# Antibody side chains against an ArnR1-like winged helix protein

The target was an ArnR1-like winged helix-turn-helix domain-containing protein from unclassified Candidatus Bathyarchaeota.

Target sequence: MSARRSKYQTSMQILRTIKEGRSSLVDIIESSYLNQKKAKEVIDQLVSQGFLEQDYNERGQLADSYGVTKKGDKTLSEFEKVEALLKEHAPEMLQTQQS

Starting antibody Fv, numbered sequentially along each chain: VH: QVQLQQSGADLVRPGASVKLSCTASGFTFTNFAMHWVKQRPEQGLEWIGRIAHKDGDTKYAPKFQDKATLTADTSSNTAYLQLSSLTSEDTAVYYCGRGGTITSWGQGTTLTVSS VL: DIVMTQSQKLMSTSVGDRVSITCKASQIITEYVAWYQQKPGQSPKPLIYLASRRFTGVPDRFTGSGSGTDFTLTINNVQSDDLADYFCLQGVSDILTFGAGTKLELK

Modelled complex:
Amino acid sequence: MSARRSKYQTSMQILRTIKEGRSSLVDIIESSYLNQKKAKEVIDQLVSQGFLEQDYNERGQLADSYGVTKKGDKTLSEFEKVEALLKEHAPEMLQTQQS
Amino acid sequence: QVQLQQSGADLVRPGASVKLSCTASGFTFTNFAMHWVKQRPEQGLEWIGRIAHKDGDTKYAPKFQDKATLTADTSSNTAYLQLSSLTSEDTAVYYCGRGGTITSWGQGTTLTVSS
Amino acid sequence: DIVMTQSQKLMSTSVGDRVSITCKASQIITEYVAWYQQKPGQSPKPLIYLASRRFTGVPDRFTGSGSGTDFTLTINNVQSDDLADYFCLQGVSDILTFGAGTKLELK
Repeated sequence: MSARRSKYQTSMQILRTIKEGRSSLVDIIESSYLNQKKAKEVIDQLVSQGFLEQDYNERGQLADSYGVTKKGDKTLSEFEKVEALLKEHAPEMLQTQQS
Repeated sequence: QVQLQQSGADLVRPGASVKLSCTASGFTFTNFAMHWVKQRPEQGLEWIGRIAHKDGDTKYAPKFQDKATLTADTSSNTAYLQLSSLTSEDTAVYYCGRGGTITSWGQGTTLTVSS
Repeated sequence: DIVMTQSQKLMSTSVGDRVSITCKASQIITEYVAWYQQKPGQSPKPLIYLASRRFTGVPDRFTGSGSGTDFTLTINNVQSDDLADYFCLQGVSDILTFGAGTKLELK
């Protein structure tokens, strides 16, 4: 049984990547640790759940770039607070299993 | 700018082990995975595996499961490929590449296994 | 493993021509294909991801198409600088696989 990052951790990393200024589809896929298919599926789920929104280009068509919504931003902020507390008080809970 | 600097060419004997390195700059190392790819002379590209730098999580192609070991050192921004029990079939150029679409590639390391 | 087949090992062309390089997957992979260019003595360079999307800096004369199992990299108005090996890559499986490559040369 290989170690796996949680879907939650992967999702928050994607939000973090976009807030750091890497908002293009290819940049997000590269920063996800996932293959193209799995990464695209997670991105699409985050859009449908209201954590991300897809940009529009100057001609009003959907672009290959994304922004973090207010819901996404709030959720990431709370996630980072929980991570900080765990790092201080129970850092072993932040570890992932290896494959 | 993204740069992946690989270790220099190496000449080794059959049965030995070797550890190849890939040192990264121009991006936050722990945000990415590193892929390793083998290319024998006049042959195509074979994916060896990838390592997620943040937590050391690895995935290997079945052919390389008992041949290759991927590690990373986040303090030096360096990923490593260790190859064991070397044979002439391990003679190849080895590339490191960043990310899920493998967009940035190192310059390659030539490994020669010869008696 | 998903096998990516490039049936054309060598293609001869002339500057100004239009060339199509094909790649066939052993199972349906929808759009999760990338294309790479490799010149002698150099590392692979990315051209296309998700079957049809160009990486930044790739000239418009490179286009990707296809879905399902059959994928094509098309080079319009071939330039001498385009003479290289071209590889496809599937991005569906956790075990990535490349096509064997297609060499493009001048007639």

All structures and binding effects here are model predictions, and experiments might show something different.

## The VH loops near target E30 and S31

VH F32Y, in CDR-H1, was predicted to be beneficial relative to the starting design. The phenylalanine had rested against target R22, E30 and S31, and the tyrosine kept the packing with E30 and S31. Elsewhere, the backbone of VH G100 gained a hydrogen bond to target E30, and VH R98 no longer sat close to the like charge of target R22. Tyrosine retains the aromatic ring and adds a hydroxyl, which may have suited this polar patch, though the changes in CDR-H3 could also account for the gain. This variant became the parent, the design on which further mutations were made.

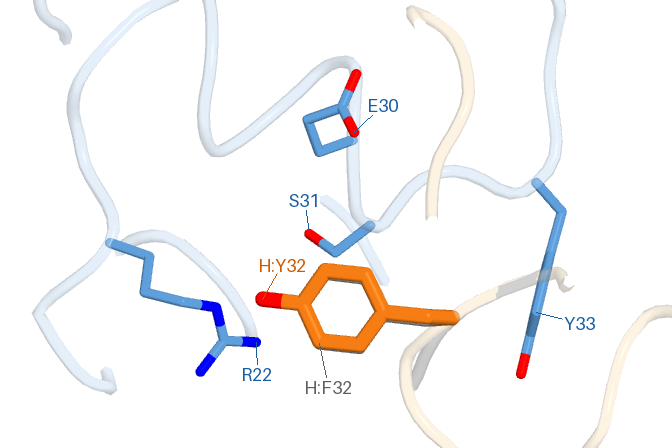
VH F32Y with target R22, E30, S31 and Y33, showing the old side chain in gray, the new one in orange and the target residues in blue. Each close-up shows one of several predicted models, with close polar atoms joined by dashes; the discussion ignores those that don't recur across predictions.

VH G99L, in CDR-H3, was predicted to be strongly deleterious. The glycine had only grazed target E30, and the leucine variant could not be placed reliably on the target, so there were no new contacts to interpret. Glycine fits tight spaces and allows backbone angles that other residues resist, so leucine may have crowded or distorted the loop. The parent kept G99.

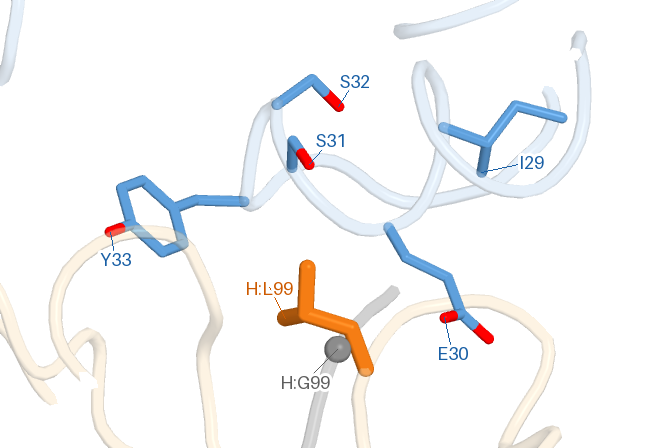
VH G99L with target I29, E30, S31, S32 and Y33.

For VH N31S, in CDR-H1, the prediction was neutral. The asparagine had made glancing contact with target Q13, E20, R22, S31 and Y33, and the shorter serine still brushed R22, S31 and Y33. One small polar residue apparently served as well as the other at so loose a contact, and the mutation was not kept.

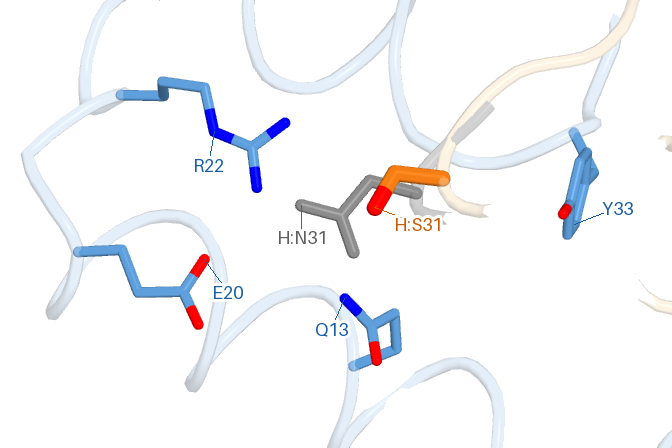
VH N31S with target Q13, E20, R22 and Y33.

## Both chains along target Y33 to K38

VL T30E, in CDR-L1, was predicted to be beneficial. The threonine had no consistent contact with the target, whereas the glutamate just reached target K37. No salt bridge appeared, so the contacts alone did not explain the gain. Charges attract over a distance, however, and an acidic side chain may have complemented the target helix bearing K37, K38 and K40. The mutation was carried forward alongside VH F32Y.

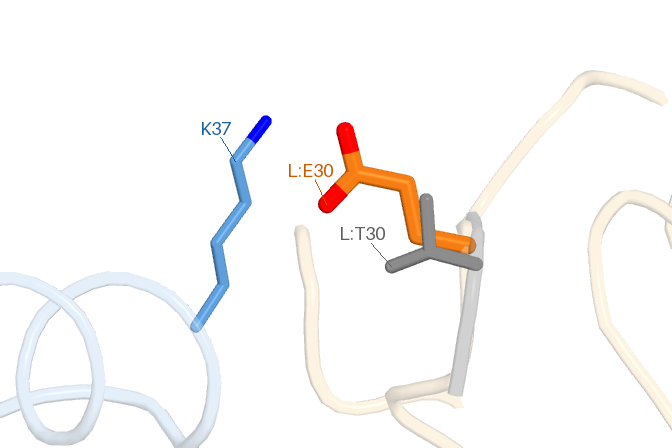
VL T30E with target K37.

The prediction for VH A33F, in CDR-H1, was beneficial, and this variant became the parent. Alanine had lain against target Y33, while phenylalanine reached both Y33 and L34. New hydrogen bonds joined the backbone of VH H53 to target Y33, and the backbone of VH G100 to that of target E30.

There were apparent costs. VH Y32 lost a hydrogen bond that it had made to target R22 in the previous parent, VH T101 lost a hydrogen bond to target E30 and its packing against Q36, and VL E30 came near the like charge of target E41. Covering more of the hydrophobic Y33 and L34 surface with a large ring probably outweighed these changes.

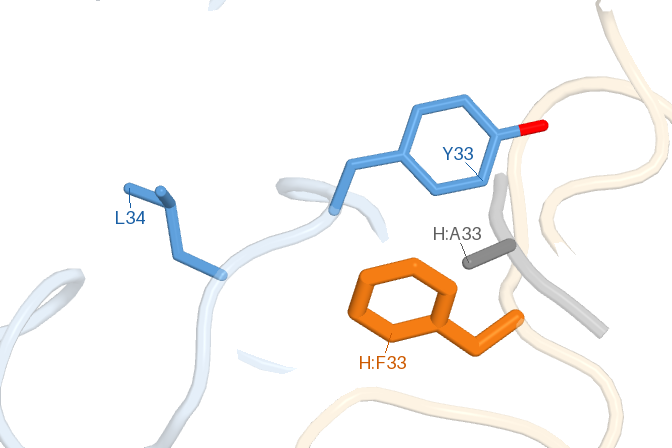
VH A33F with target Y33 and L34.

VL D94T, in CDR-L3, was predicted to be deleterious. The aspartate had formed a hydrogen bond with target N35 and a salt bridge with K38, but threonine kept only a faint contact with N35. VH T101 recovered its hydrogen bond to target E30 and its packing against Q36, and the backbone of VL S93 bonded to target N35. These gains seemingly could not replace a carboxylate that served as both hydrogen bond acceptor and charge partner, so D94 stayed.

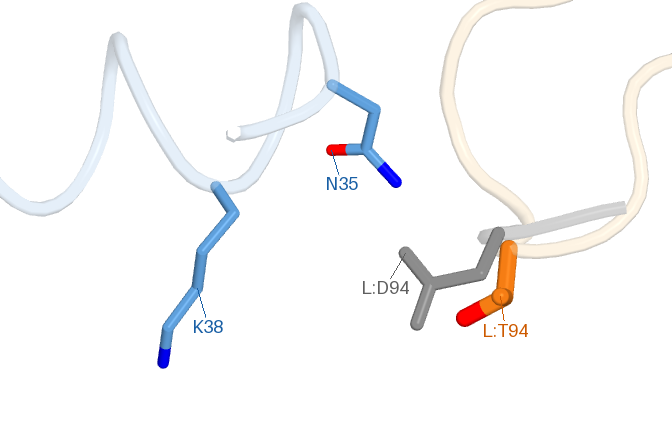
VL D94T with target N35 and K38.

In CDR-L1, VL V33L was predicted to be neutral. Valine and leucine each made only marginal contact with target Q36. Exchanging similar hydrophobic residues probably altered little of the surface that the target met, and the parent was unchanged.

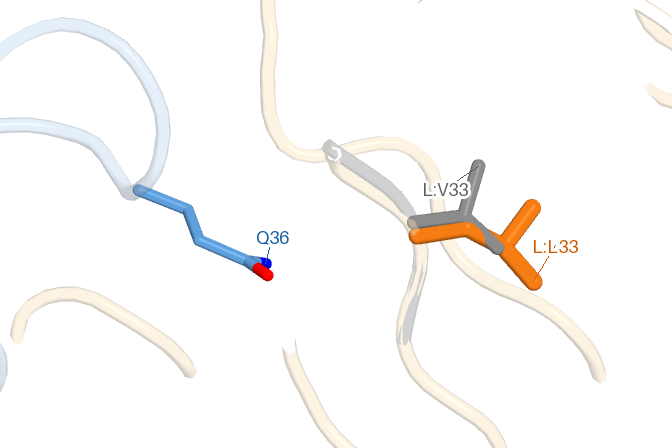
VL V33L with target Q36.

For VL D94N, the predicted effect was deleterious. Asparagine has nearly the shape of aspartate without the charge, yet it lost the hydrogen bond to target N35 as well as the salt bridge to K38, and merely skimmed N35. VH T101 again regained its hydrogen bond to target E30 and its contact with Q36. Taken with the threonine variant, this suggested that position 94 needed the negative charge and that polarity alone was insufficient. The aspartate was retained.

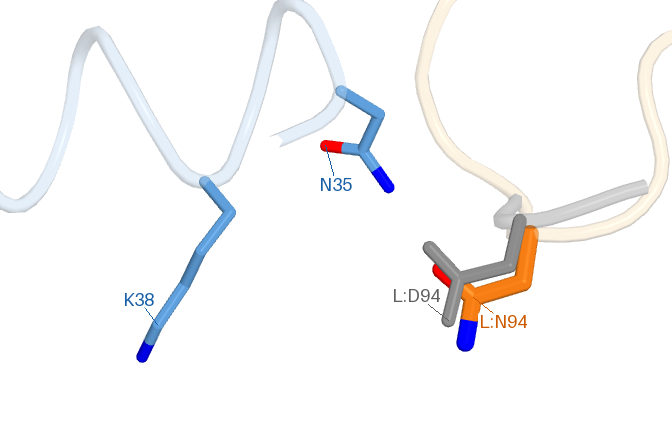
VL D94N with target N35 and K38.

VH F33G was predicted to be deleterious. Where the ring had covered target Y33 and L34, glycine scarcely reached Y33, and the backbones of VH H53 and K54 lost their hydrogen bonds to that tyrosine. In exchange, VH N31 bonded to target Q13, VH Y32 bonded to target R22, VH T101 settled against target Q36, and VL E30 was no longer close to target E41. Since phenylalanine outperformed both alanine and glycine, hydrophobic bulk here seemed to be worth more than those mostly polar adjustments. The parent kept F33.

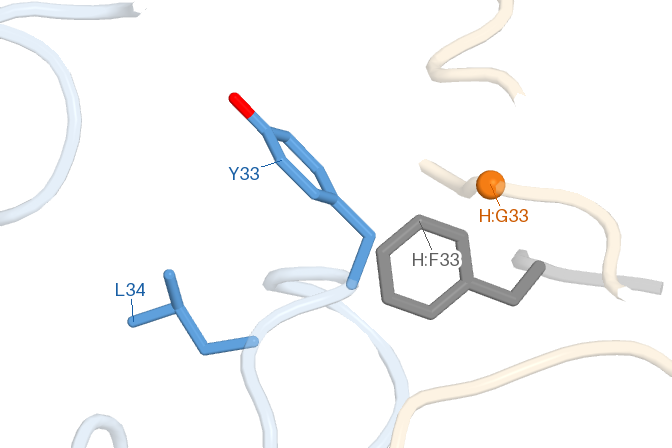
VH F33G with target Y33 and L34.

## CDR-H3 and CDR-H2

VH T101L, in CDR-H3, was predicted to be beneficial. In the parent, the threonine had offered only a backbone hydrogen bond to target E30. Leucine preserved that bond and nestled against target V26, I29 and Q36, all in helices. A longer nonpolar side chain plausibly filled this partly hydrophobic surface better than a short polar one.

The surroundings shifted too. Target E30 regained a salt bridge with VH R98, seen earlier in the starting design, and gained a hydrogen bond from the backbone of VH I102. VL Y49 traded its packing against target I29 for a hydrogen bond to target D64, while VL L50 lost its packing against target L25. The leucine variant became the parent.

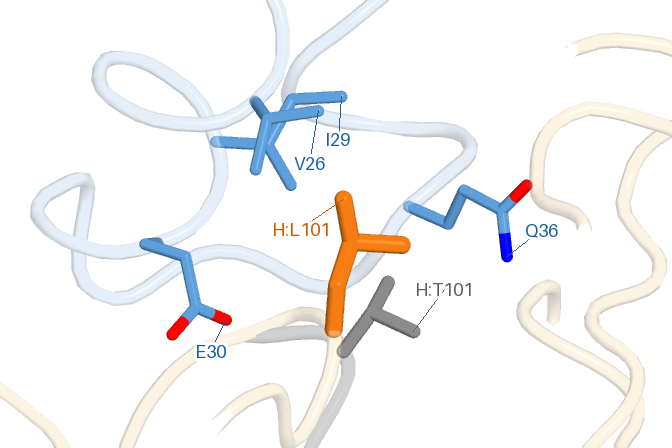
VH T101L with target V26, I29, E30 and Q36.

VH D57T, in CDR-H2, gave a neutral prediction and was not kept. The aspartate had formed a salt bridge with target R4, whereas threonine leaned against target M1 and S2, and the backbone of VH Y32 gained a hydrogen bond to target Y33. Either the new contacts compensated, or the salt bridge had contributed little.

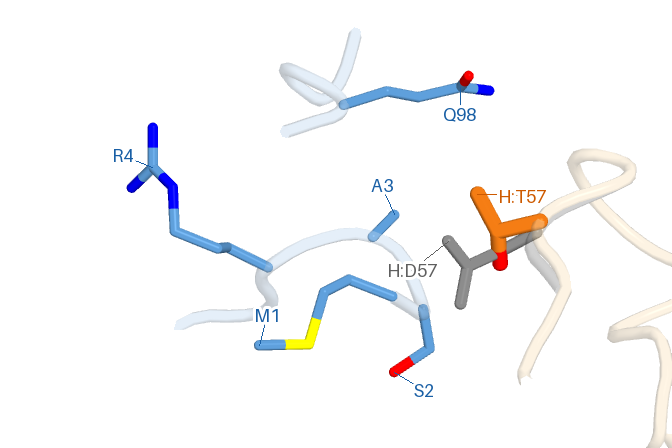
VH D57T with target M1, S2, A3, R4 and Q98.

In CDR-H3, VH T103Y was predicted to be neutral. Threonine had both touched target E30 and hydrogen bonded to it. Tyrosine remained against E30 and bonded to it through the backbone. The position evidently had room for a ring, but the extra bulk found no new partner, and the parent kept T103.

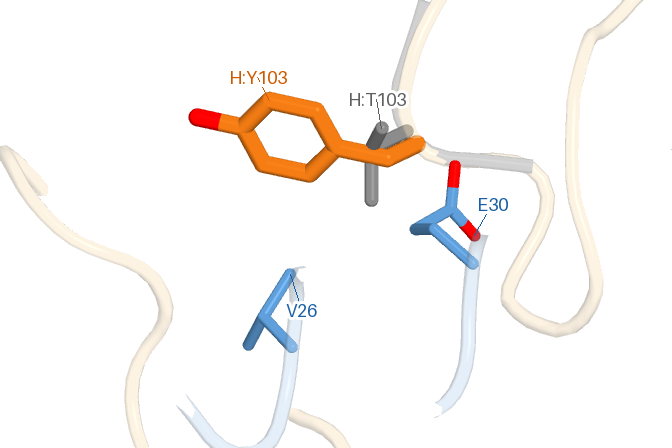
VH T103Y with target V26 and E30.

The predicted effect of VH D57G was neutral, leaving the parent as it was. Removing the side chain abolished the salt bridge to target R4 and left only slight contact with M1 and S2. With so little to compensate for the loss, this variant favored the view that the bridge had been dispensable.

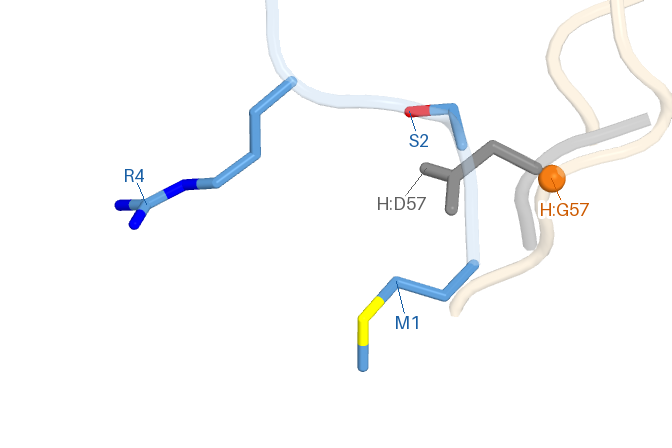
VH D57G with target M1, S2 and R4.

VH D57Q was also predicted to be neutral and was not adopted. In place of the salt bridge to target R4, glutamine lay against target S2 and hydrogen bonded to the backbone of A3. Aspartate, threonine, glycine and glutamine thus fared alike despite different contacts. Chain ends are often mobile and exposed to water, which may be why contacts with the target's N-terminus mattered so little.

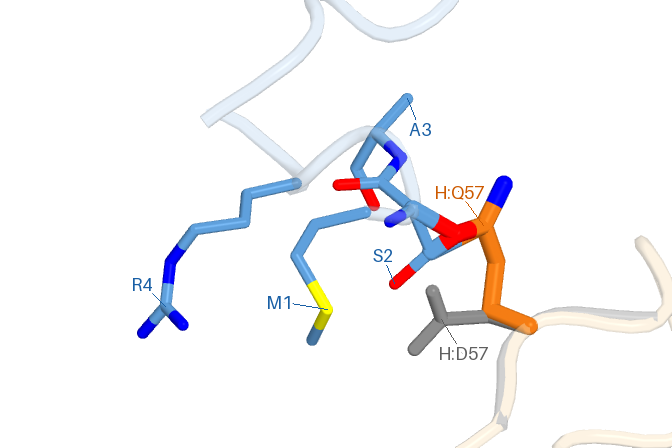
VH D57Q with target M1, S2, A3 and R4.

For VH K54F, in CDR-H2, the prediction was neutral. The lysine had rested against target Y33 and bonded to it through the backbone. Phenylalanine kept the packing but lost the bond, while the backbone of VH Y32 gained one to the same target residue. The ring and the hydrocarbon stem of lysine may have provided similar cover, and K54 remained.

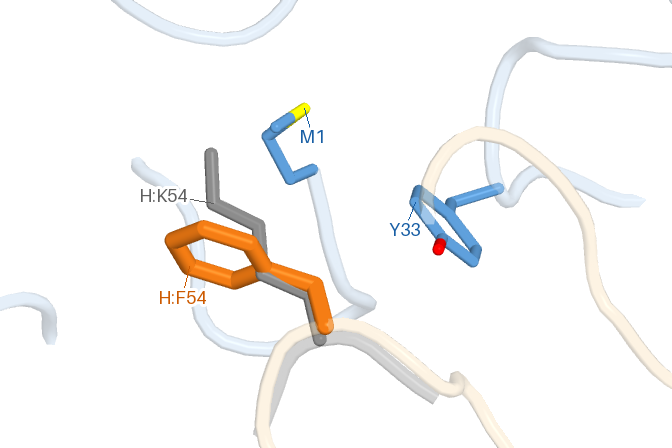
VH K54F with target M1 and Y33.

## The interface as a whole

The best design carried VH F32Y + A33F + T101L and VL T30E. Together these mutations were predicted to be strongly beneficial relative to the start, and the interface was modelled with confidence.

Best design: VH: QVQLQQSGADLVRPGASVKLSCTASGFTFTNYFMHWVKQRPEQGLEWIGRIAHKDGDTKYAPKFQDKATLTADTSSNTAYLQLSSLTSEDTAVYYCGRGGLITSWGQGTTLTVSS VL: DIVMTQSQKLMSTSVGDRVSITCKASQIIEEYVAWYQQKPGQSPKPLIYLASRRFTGVPDRFTGSGSGTDFTLTINNVQSDDLADYFCLQGVSDILTFGAGTKLELK

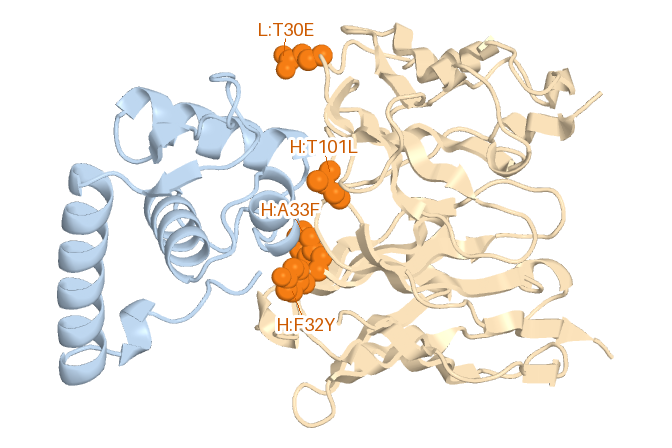
The whole final complex, with the target in pale blue, the binder in pale orange and the side chains that differ from the start as orange spheres.

The predictions favored large hydrophobic side chains where the target offered nonpolar surface: phenylalanine at VH 33 against target Y33 and L34, and leucine at VH 101 against target V26, I29 and Q36. Beside the more polar target E30 and S31, they preferred tyrosine to phenylalanine at VH 32. Target E30 was also held by VH R98, VH T103 and the CDR-H3 backbone.

On VL, they favored negative charge facing the target's lysines, with aspartate at 94 for target N35 and K38, and glutamate at 30 near target K37. VL Y32, Y49, L50, R53, F55, G91 and V92 made modelled contacts too, but their preferences went untested.

The substitutions tried at VH 31, 54, 57 and 103 and at VL 33 made little predicted difference. The changes to avoid, according to the predictions, were removing the charge at VL 94, stripping the ring from VH 33, and putting a bulky residue such as leucine in place of VH G99.